# Editing a nanobody against a molybdopterin synthase small subunit

The target is the molybdopterin synthase small subunit from an unclassified Candidatus Bathyarchaeota archaeon.

Target sequence: MFDLRVKVKAYATIRDAIGASVEVRLHEGASVKDLLNELTRSHGKSSSERVLDQSGGLLPYVKLLVNGRDIDLLNRLETKLKDGDEVALFPPVGGG

Starting nanobody, numbered sequentially along its chain: EVQLVESGGGLVQAGGSLRLSCVASGISLSGLALAWYRQPPGNERDWVATIIEDHTMYADSVKGRFTVSRDNAKNTLYLQMNSLEPEDTATYYCWDSFNKIWGQGTLVTVSS

In silico complex, binder last:
């Protein structure tokens, strides 16, 4: 079975919820949405509340980059992932 | 009013170097995720580099040749470009993902 391995780096308050760096395995053809669902499954409800709204969309103040590229400039949650991709999650405000 | 203004572009021979600057006004760059993109003539805007805190990421085509950095005291984002190639010819833009704003761009032309 072919799995995609995606490295997720989290910053600020998201780091507190899921750790600074975590590797996530996904099926071939997986999207950012699939990644977020897997992070919720593996880290539970508190992680999802720091990243996703109640509808399963990304919270308005959370930014997600795929290999440094903002998904707002790509296909947002439908953006496809590849093996070895690096995903950065961070709130728009730094600090504490 | 929030503005990003790029500078430092110009004509340079292949193998040469340039340093681009992106000066912000109306906002502090501290704590933001900042990126450089470039638009080659007749093509779409392509990602070049991103900096988040101290973490930097680069497109494969520029890795090892370009360095992104920032100086919070000067509220400025930099792109050091070394070993320039004709394929690097483009208008270079800085991008602030939080405010979803682009700078006006600075043209880099690399001659063979």
């Amino acid at each position: 079975m072919f799995d995609l391995r995606v490295k997720v780096k989290a910053y600020a308050t998201i780091r507190d919820a899921i750790g600074a760096s975590v590797e996530v395995r996904l099926h071939e053809g997986a999207s950012v949405k699939d990644l977020l669902n897997e992070l919720t499954r593996s880290h539970g409800k508190s992680s999802s509340e720091r990243v996703l709204d109640q509808s399963g969309g990304l919270l308005p103040y959370v930014k997600l980059l795929v290999n440094g590229r903002d998904i707002d400039l790509l296909n947002r949650l439908e953006t496809k992932l590849k093996d070895g991709d690096e995903v950065a999650l961070f709130p728009p405000v730094g600090g504490g | 009013e929030v503005q990003l203004v790029e500078s430092g572009g110009g004509l340079v021979q292949a193998g040469g170097s340039l340093r681009l600057s992106c000066v912000a006004s109306g906002i502090s760059l501290s704590g933001l995720a900042l990126a450089w993109y470039r638009q080659p003539p007749g093509n779409e805007r392509d990602w070049v580099a991103t900096i988040i805190e101290d973490h930097t990421m680069y497109a494969d085509s520029v890795k090892g040749r370009f360095t992104v950095s920032r100086d919070n005291a000067k509220n400025t984002l930099y792109l050091q470009m070394n070993s320039l190639e004709p394929e690097d010819t483009a208008t270079y833009y800085c991008w602030d993902s939080f405010n979803k704003i682009w700078g006006q761009g600075t043209l880099v032309t690399v001659s063979s």

All structures and outcomes here are computed predictions, not laboratory measurements.

## A33M, H55K, M57L and W95N

What happens when all three CDR loops change together? Predicted binding is much weaker. Originally, binder Ala33, His55, Met57 and Trp95 touch target Phe90, Tyr11, Gly68 and Leu73, respectively. The mutant has no reliable placement, so no single edit can be blamed.

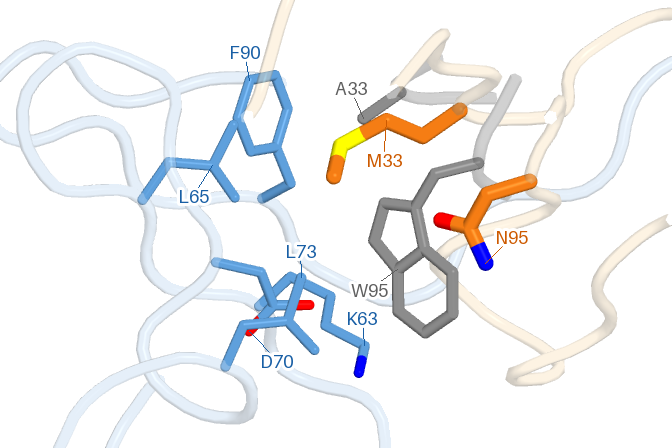
A33M and W95N near target Leu73 and Phe90, with old side chains gray, new ones orange and target residues blue. Here and below, any dashes link polar atoms that lie close in one sampled model; the description keeps to bonds found in a majority of the models.

## D54G and H55E

What does moving an acid along CDR2 do? Predicted binding hardly changes. Binder His55 packs against target Tyr11 and hydrogen-bonds to target Glu86; Glu55 instead forms a salt bridge with target Lys9 and a hydrogen bond to Tyr11, perhaps an even trade. Position 54 makes no lasting contact either way.

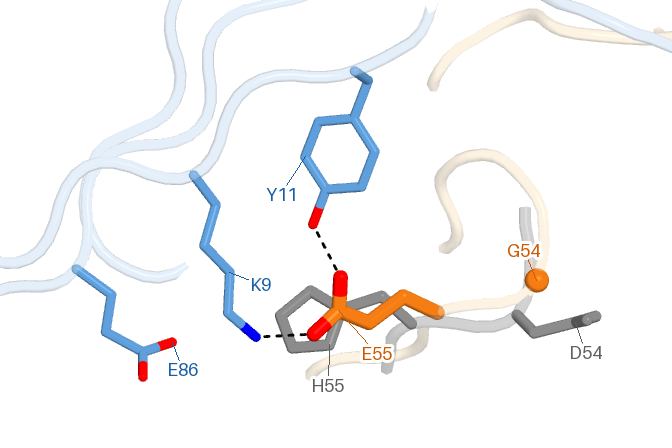
H55E and D54G with target Lys9, Tyr11 and Glu86.

## H55F and W95R

How do a phenyl ring in CDR2 and an arginine in CDR3 fare? Predicted binding weakens. Phe55 rests against target Lys9 and Tyr11 but cannot keep histidine's hydrogen bond. Arg95 still touches target Leu73 and pairs with target Asp70, which may not compensate for losing tryptophan's broad ring.

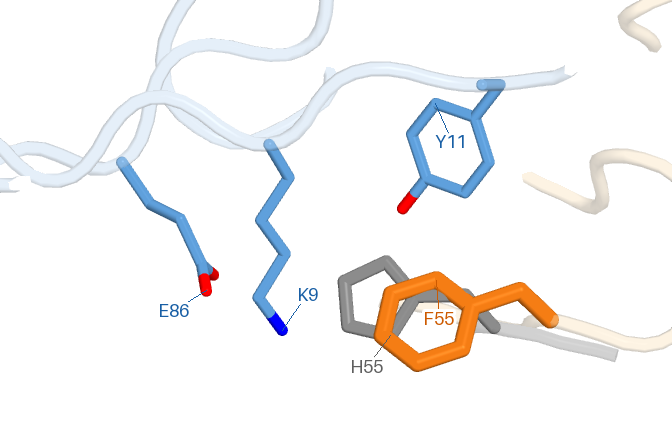
H55F with target Lys9, Tyr11 and Glu86.

## A33W and F98W

What do tryptophans in CDR1 and CDR3 bring? The mutant is predicted to bind more weakly. Trp33 reaches beyond target Phe90 to Tyr61, Lys63 and the Pro91–Val93 stretch, while Trp98 leaves target Pro92 for Tyr61 and Lys63. The binder shifts and its Met57 loses target Gly68, suggesting that the bulk disturbs the fit.

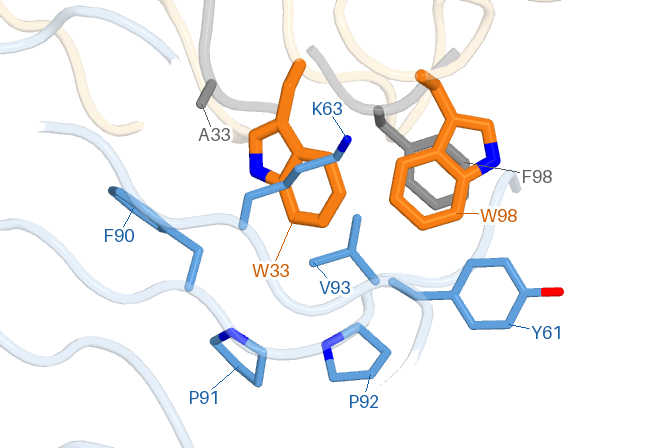
A33W and F98W with target Tyr61, Lys63, Phe90 and Pro92.

## A33P, T50N, M57I and W95F

What follows from reshaping these four contacting side chains? Predicted binding falls sharply, with no dependable model of the complex. Binder Thr50's hydrogen bond to the target's Gly68 backbone and Trp95's packing on target Leu73 are possible casualties, but the edits cannot be separated.

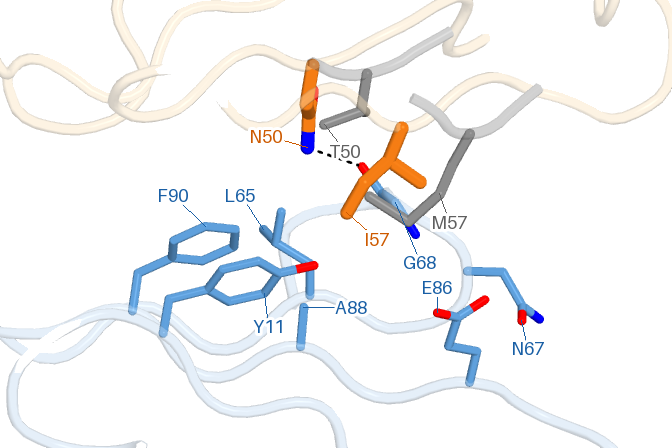
M57I and T50N near target Asn67 and Gly68.

## I52V and S97K

How does a smaller residue in CDR2 combine with a lysine in CDR3? Predicted binding is far weaker, and the arrangement is uncertain. Binder Ile52 normally packs against target Tyr11, Leu65 and Phe90, which valine may fill less well. Binder Ser97's backbone hydrogen-bonds to target Lys63, so lysine here could bring like charges together.

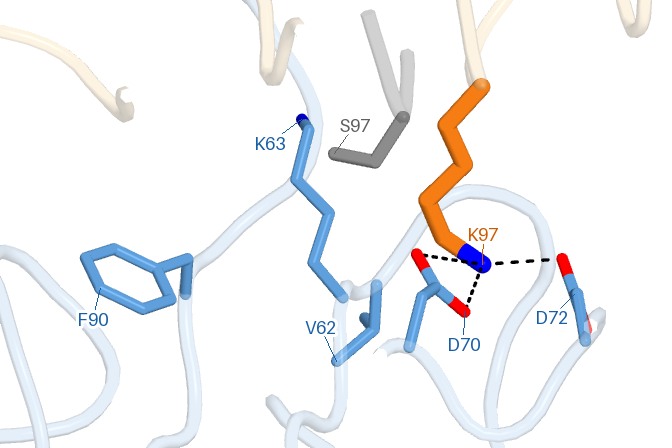
S97K near target Lys63, Asp70 and Asp72.

## F98K and K100N

What if CDR3's lysine moves? Weaker binding is predicted, without a trustworthy placement. The edits remove the binder ring that lies on target Pro92 and the charge that pairs with target Asp72; either loss could matter.

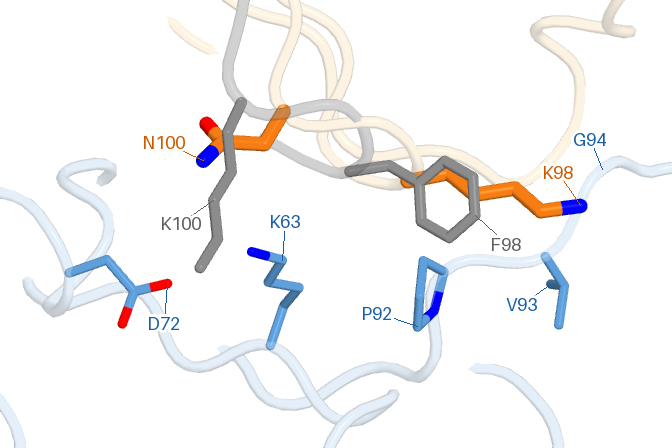
F98K and K100N near target Lys63, Asp72 and Pro92.

## G31L, I52Y, W95N and S97R

How does this mix of larger and more polar residues behave? Predicted binding drops steeply, and no clear binding position emerges. Gly31 has no lasting contact to lose, but Tyr52 may crowd target Tyr11, Leu65 and Phe90, Asn95 offers target Leu73 little nonpolar surface, and Arg97 could repel target Lys63.

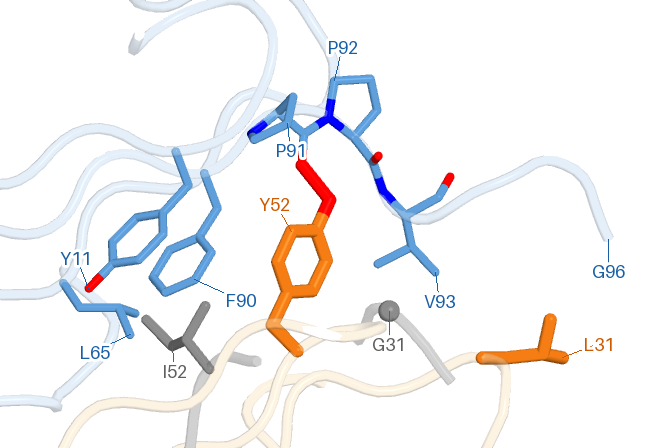
I52Y and G31L near target Tyr11, Leu65, Phe90 and Val93.

## G31N and H55D

What do asparagine in CDR1 and aspartate in CDR2 contribute? Predicted binding is stronger. Asp55 gives up histidine's bond to target Glu86, forms a salt bridge with target Lys9, and both packs against and hydrogen-bonds to target Tyr11. Asn31 newly touches target Gly94, so either edit may help. Both carry forward in the best design so far.

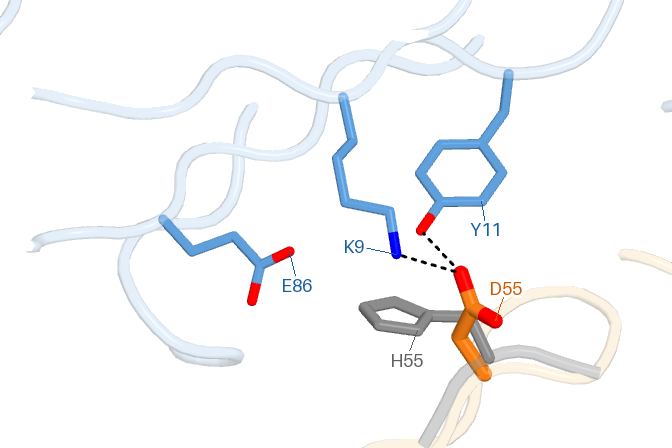
H55D with target Lys9, Tyr11 and Glu86.

## S30R, A33P, F98M and N99R

What comes of editing CDR1 and CDR3 on this new background? Predicted binding strengthens again. Pro33 adds target Leu65 to alanine's Phe90 contact, and Met98 touches target Lys63 as well as Pro92. Binder Leu32 gains target Phe90, and binder Ser97 gains a hydrogen bond to target Asp70. Positions 30 and 99 make no stable contact before or after, so a closer fit seems the likeliest explanation. All four edits join the best design so far.

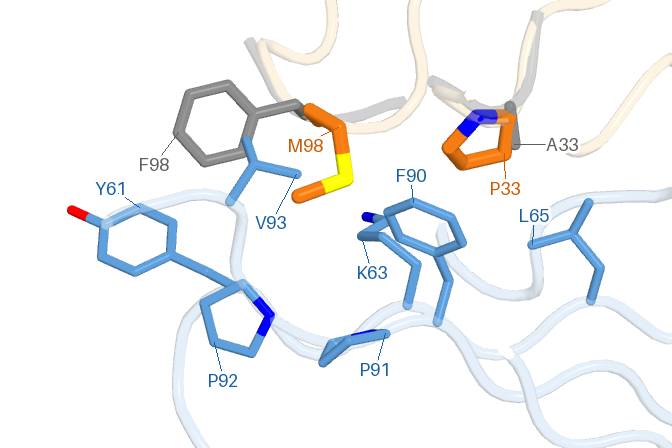
F98M and A33P with target Lys63, Leu65, Phe90 and Pro92.

## I52Y, E53Q, S97A and K100P

How does the design respond to a tyrosine and three less polar side chains? Predicted binding is much weaker than for the best design so far, with no reliable placement. Binder Glu53, Ser97 and Lys100 lose the groups that bond to target Arg15, Asp70 and Asp72, respectively, and Tyr52 may again be too large.

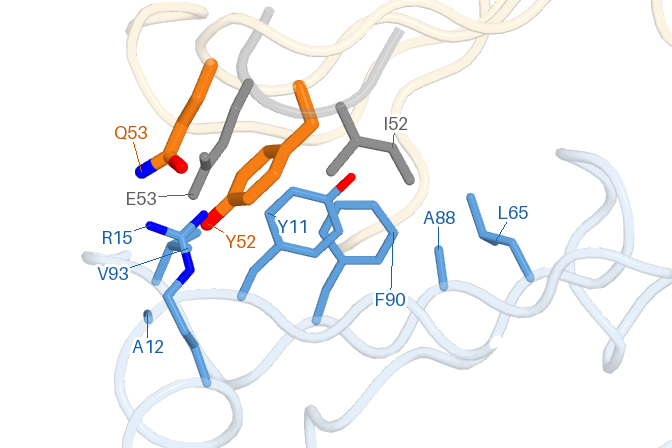
I52Y and E53Q near target Tyr11, Arg15, Leu65 and Phe90.

## T50I and M98L

What do two branched nonpolar residues do? They weaken predicted binding greatly. Ile50 still touches target Gly68 but lacks threonine's hydroxyl, and the hydrogen bond to that backbone disappears. Leu98 keeps target Lys63 but trades Pro92 for Phe90 and Val93. The binder's Leu32 also loses target Phe90, and its Ser97 loses target Asp70, so the cost may be spread out.

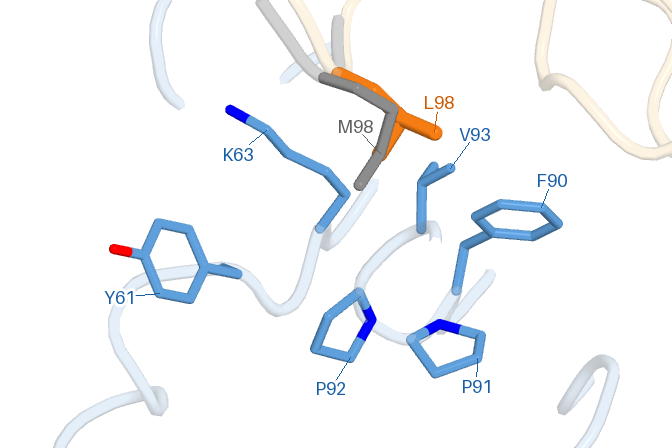
M98L with target Lys63, Phe90, Pro92 and Val93.

## P33I and E53L

What happens with more hydrocarbon in CDR1 and CDR2? Predicted binding stays about level. Ile33 keeps target Leu65 and Phe90 and adds Lys63. Leu53 keeps target Tyr11, exchanging the Arg15 salt bridge for packing on Phe90, which binder Leu32 no longer touches. Gains and losses may cancel, and neither edit is kept.

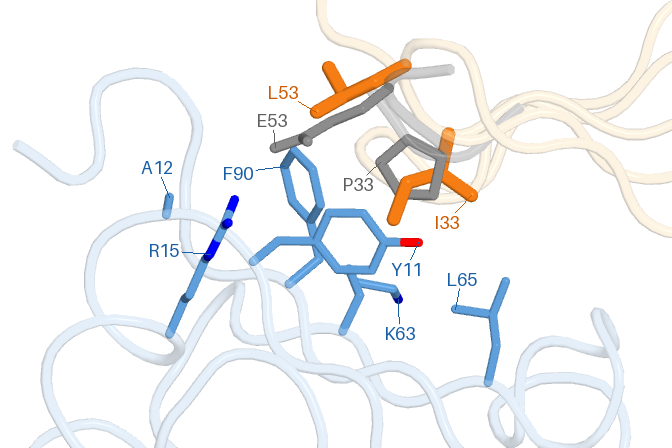
E53L and P33I with target Tyr11, Arg15, Leu65 and Phe90.

## N31G, L32N, D55H and M98F

What if three positions revert while Leu32 turns polar? The prediction is for weaker binding. Asn32 loses leucine's contacts with target Phe90 and Val93, and Gly31 no longer grazes Phe90. His55 leaves target Lys9 and Tyr11 for Glu86, while Phe98 leaves target Pro92 for Phe90 and Val93. Binder Trp47 loses target Asn67 and its hydrogen bond to Gly68, and binder Glu53 loses target Arg15, suggesting a broad loosening.

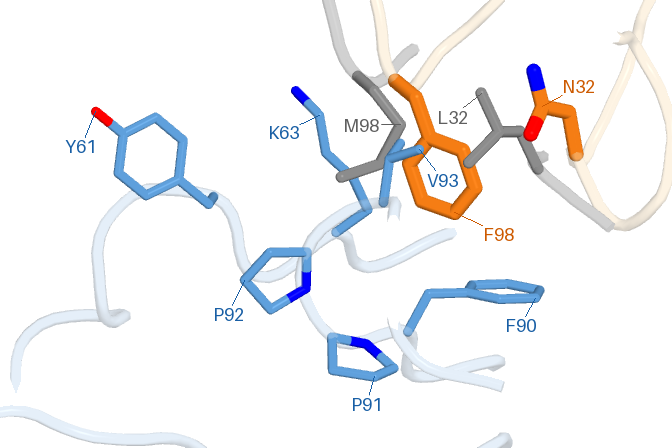
M98F and L32N with target Lys63, Phe90, Pro92 and Val93.

## E53F and W95F

How does phenylalanine serve in CDR2 and CDR3? Predicted binding is far weaker. Phe53 trades the target's Arg15 for its Phe90, as leucine did without a net penalty, which casts some suspicion on the smaller ring at 95, although it still touches target Leu73. Binder Lys100 gains packing on target Asp72, but the binder's Leu32 and Ser97 lose target Phe90 and Asp70, respectively.

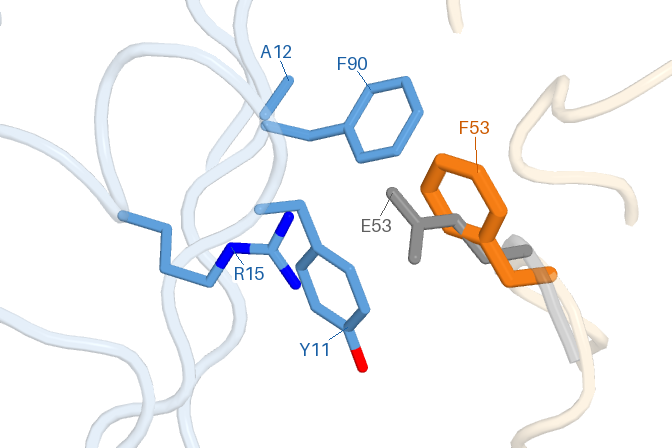
E53F with target Tyr11, Arg15 and Phe90.

## N31G and D55E

What does a longer acid do alongside the original glycine? Predicted binding declines. Glu55 keeps the salt bridge to target Lys9 but loses Tyr11 and approaches the like charge of target Glu86, so aspartate's shorter reach may fit better. Position 31 brushes target Phe90 either way, though binder Leu32 loses that contact.

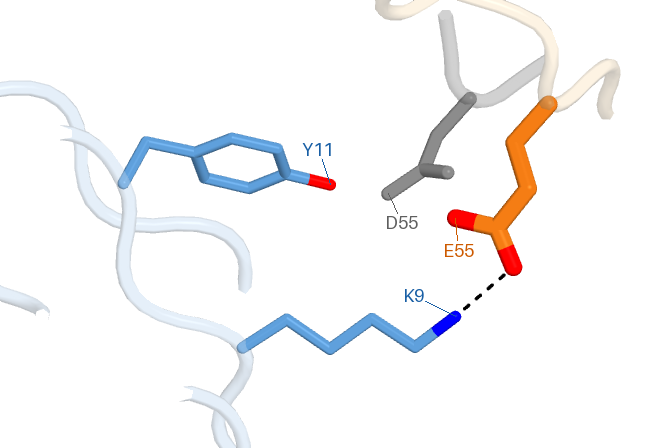
D55E with target Lys9 and Tyr11.

## L32V, I52V, D55R and K100R

How do two valines and two arginines compare? Predicted binding is weaker. Val32 loses target Phe90 and Val93, and Val52 loses target Leu65. Arg55 pairs with target Glu86 but loses Tyr11 and sits near the positive Lys9. Arg100 preserves lysine's salt bridge to target Asp72, so the other edits seem likelier causes.

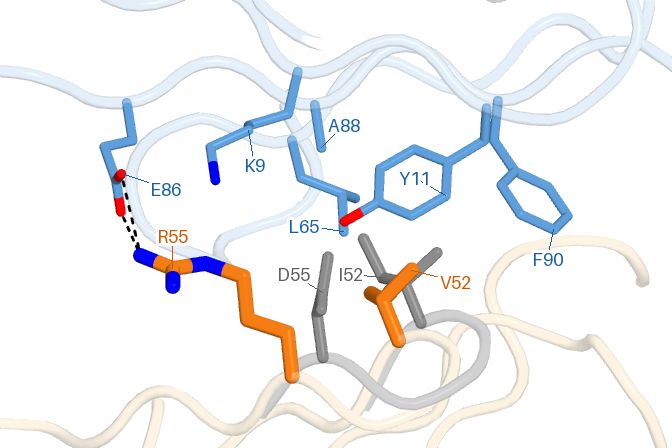
I52V and D55R with target Lys9, Tyr11, Leu65 and Glu86.

## I52V and E53D

What if neighboring CDR2 side chains each lose a carbon? Predicted binding becomes much weaker. Both still touch target Tyr11, but Val52 misses target Leu65 and Asp53 makes no salt bridge with target Arg15. Binder Leu32 also loses target Phe90. Reach appears to matter even when the chemistry is conserved.

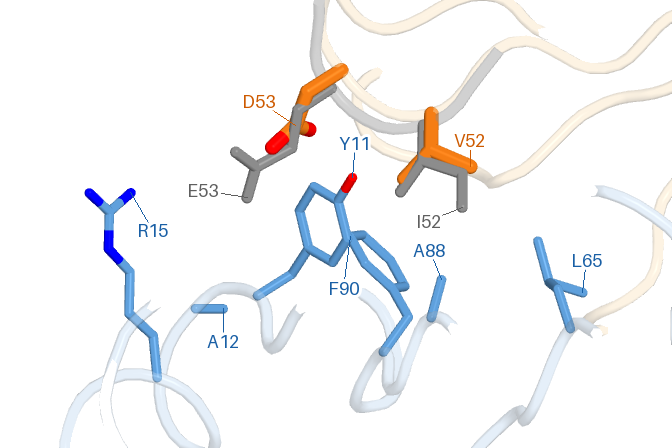
I52V and E53D with target Tyr11, Arg15, Leu65 and Phe90.

## L32I, I52L, E53W and S97F

What do two isomer swaps and two aromatic residues yield? This mutant's predicted binding is weaker. Leu52 retains isoleucine's partners, but Ile32 loses target Phe90 and only skims Val93, which binder Pro33 now touches. Trp53 exchanges target Arg15 for Phe90 and Val93. Phe97 packs on target Leu65, Asp70 and Phe90 without serine's hydrogen bonds. The added packing may not repay the lost polar contacts.

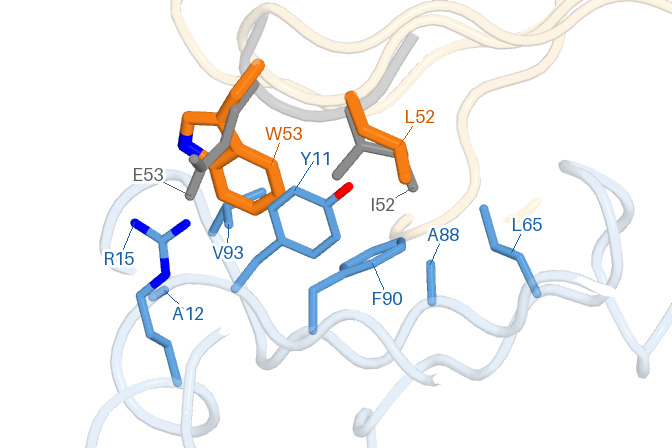
I52L and E53W with target Tyr11, Arg15, Phe90 and Val93.

## What this target wants from a binder

The best design overall carries S30R, G31N, A33P, H55D, F98M and N99R. Its predicted binding is much stronger than the starting nanobody's, with moderate confidence in the modelled interface.

Final sequence: EVQLVESGGGLVQAGGSLRLSCVASGISLRNLPLAWYRQPPGNERDWVATIIEDDTMYADSVKGRFTVSRDNAKNTLYLQMNSLEPEDTATYYCWDSMRKIWGQGTLVTVSS

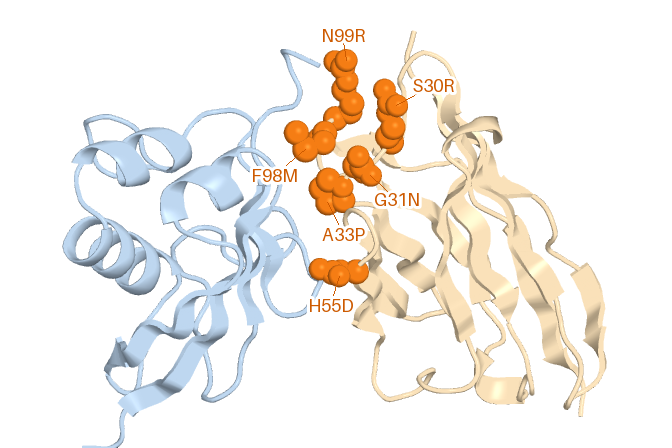
The final complex, with the target pale blue, the binder pale orange and side chains that differ from the start as orange spheres.

The predictions favor fitted nonpolar side chains over target Tyr11, Leu65 and Phe90: binder Leu32, Ile52, and proline or isoleucine at 33. Binder Met98 covers target Pro92, while binder Tyr37, Trp95 and Trp102 gather around target Leu73, and binder Trp47 and Met57 meet target Asn67.

Around this packing, they favor polar groups of suitable reach. Binder Asp55 meets target Lys9 and Tyr11, binder Thr50 and Trp47 bond to the target's Gly68 backbone, binder Ser97 bonds to target Lys63 and Asp70, and binder Lys100 pairs with target Asp72. Binder Glu53 pairs with target Arg15, though leucine is tolerated alongside Ile33.

The predictions argue against shortening binder residues 32, 52 or 53, replacing Thr50, Trp95 or Ser97, putting a positive charge at 55, or placing tryptophans at both 33 and 98. Because every mutant combines edits, these preferences remain inferences about individual positions.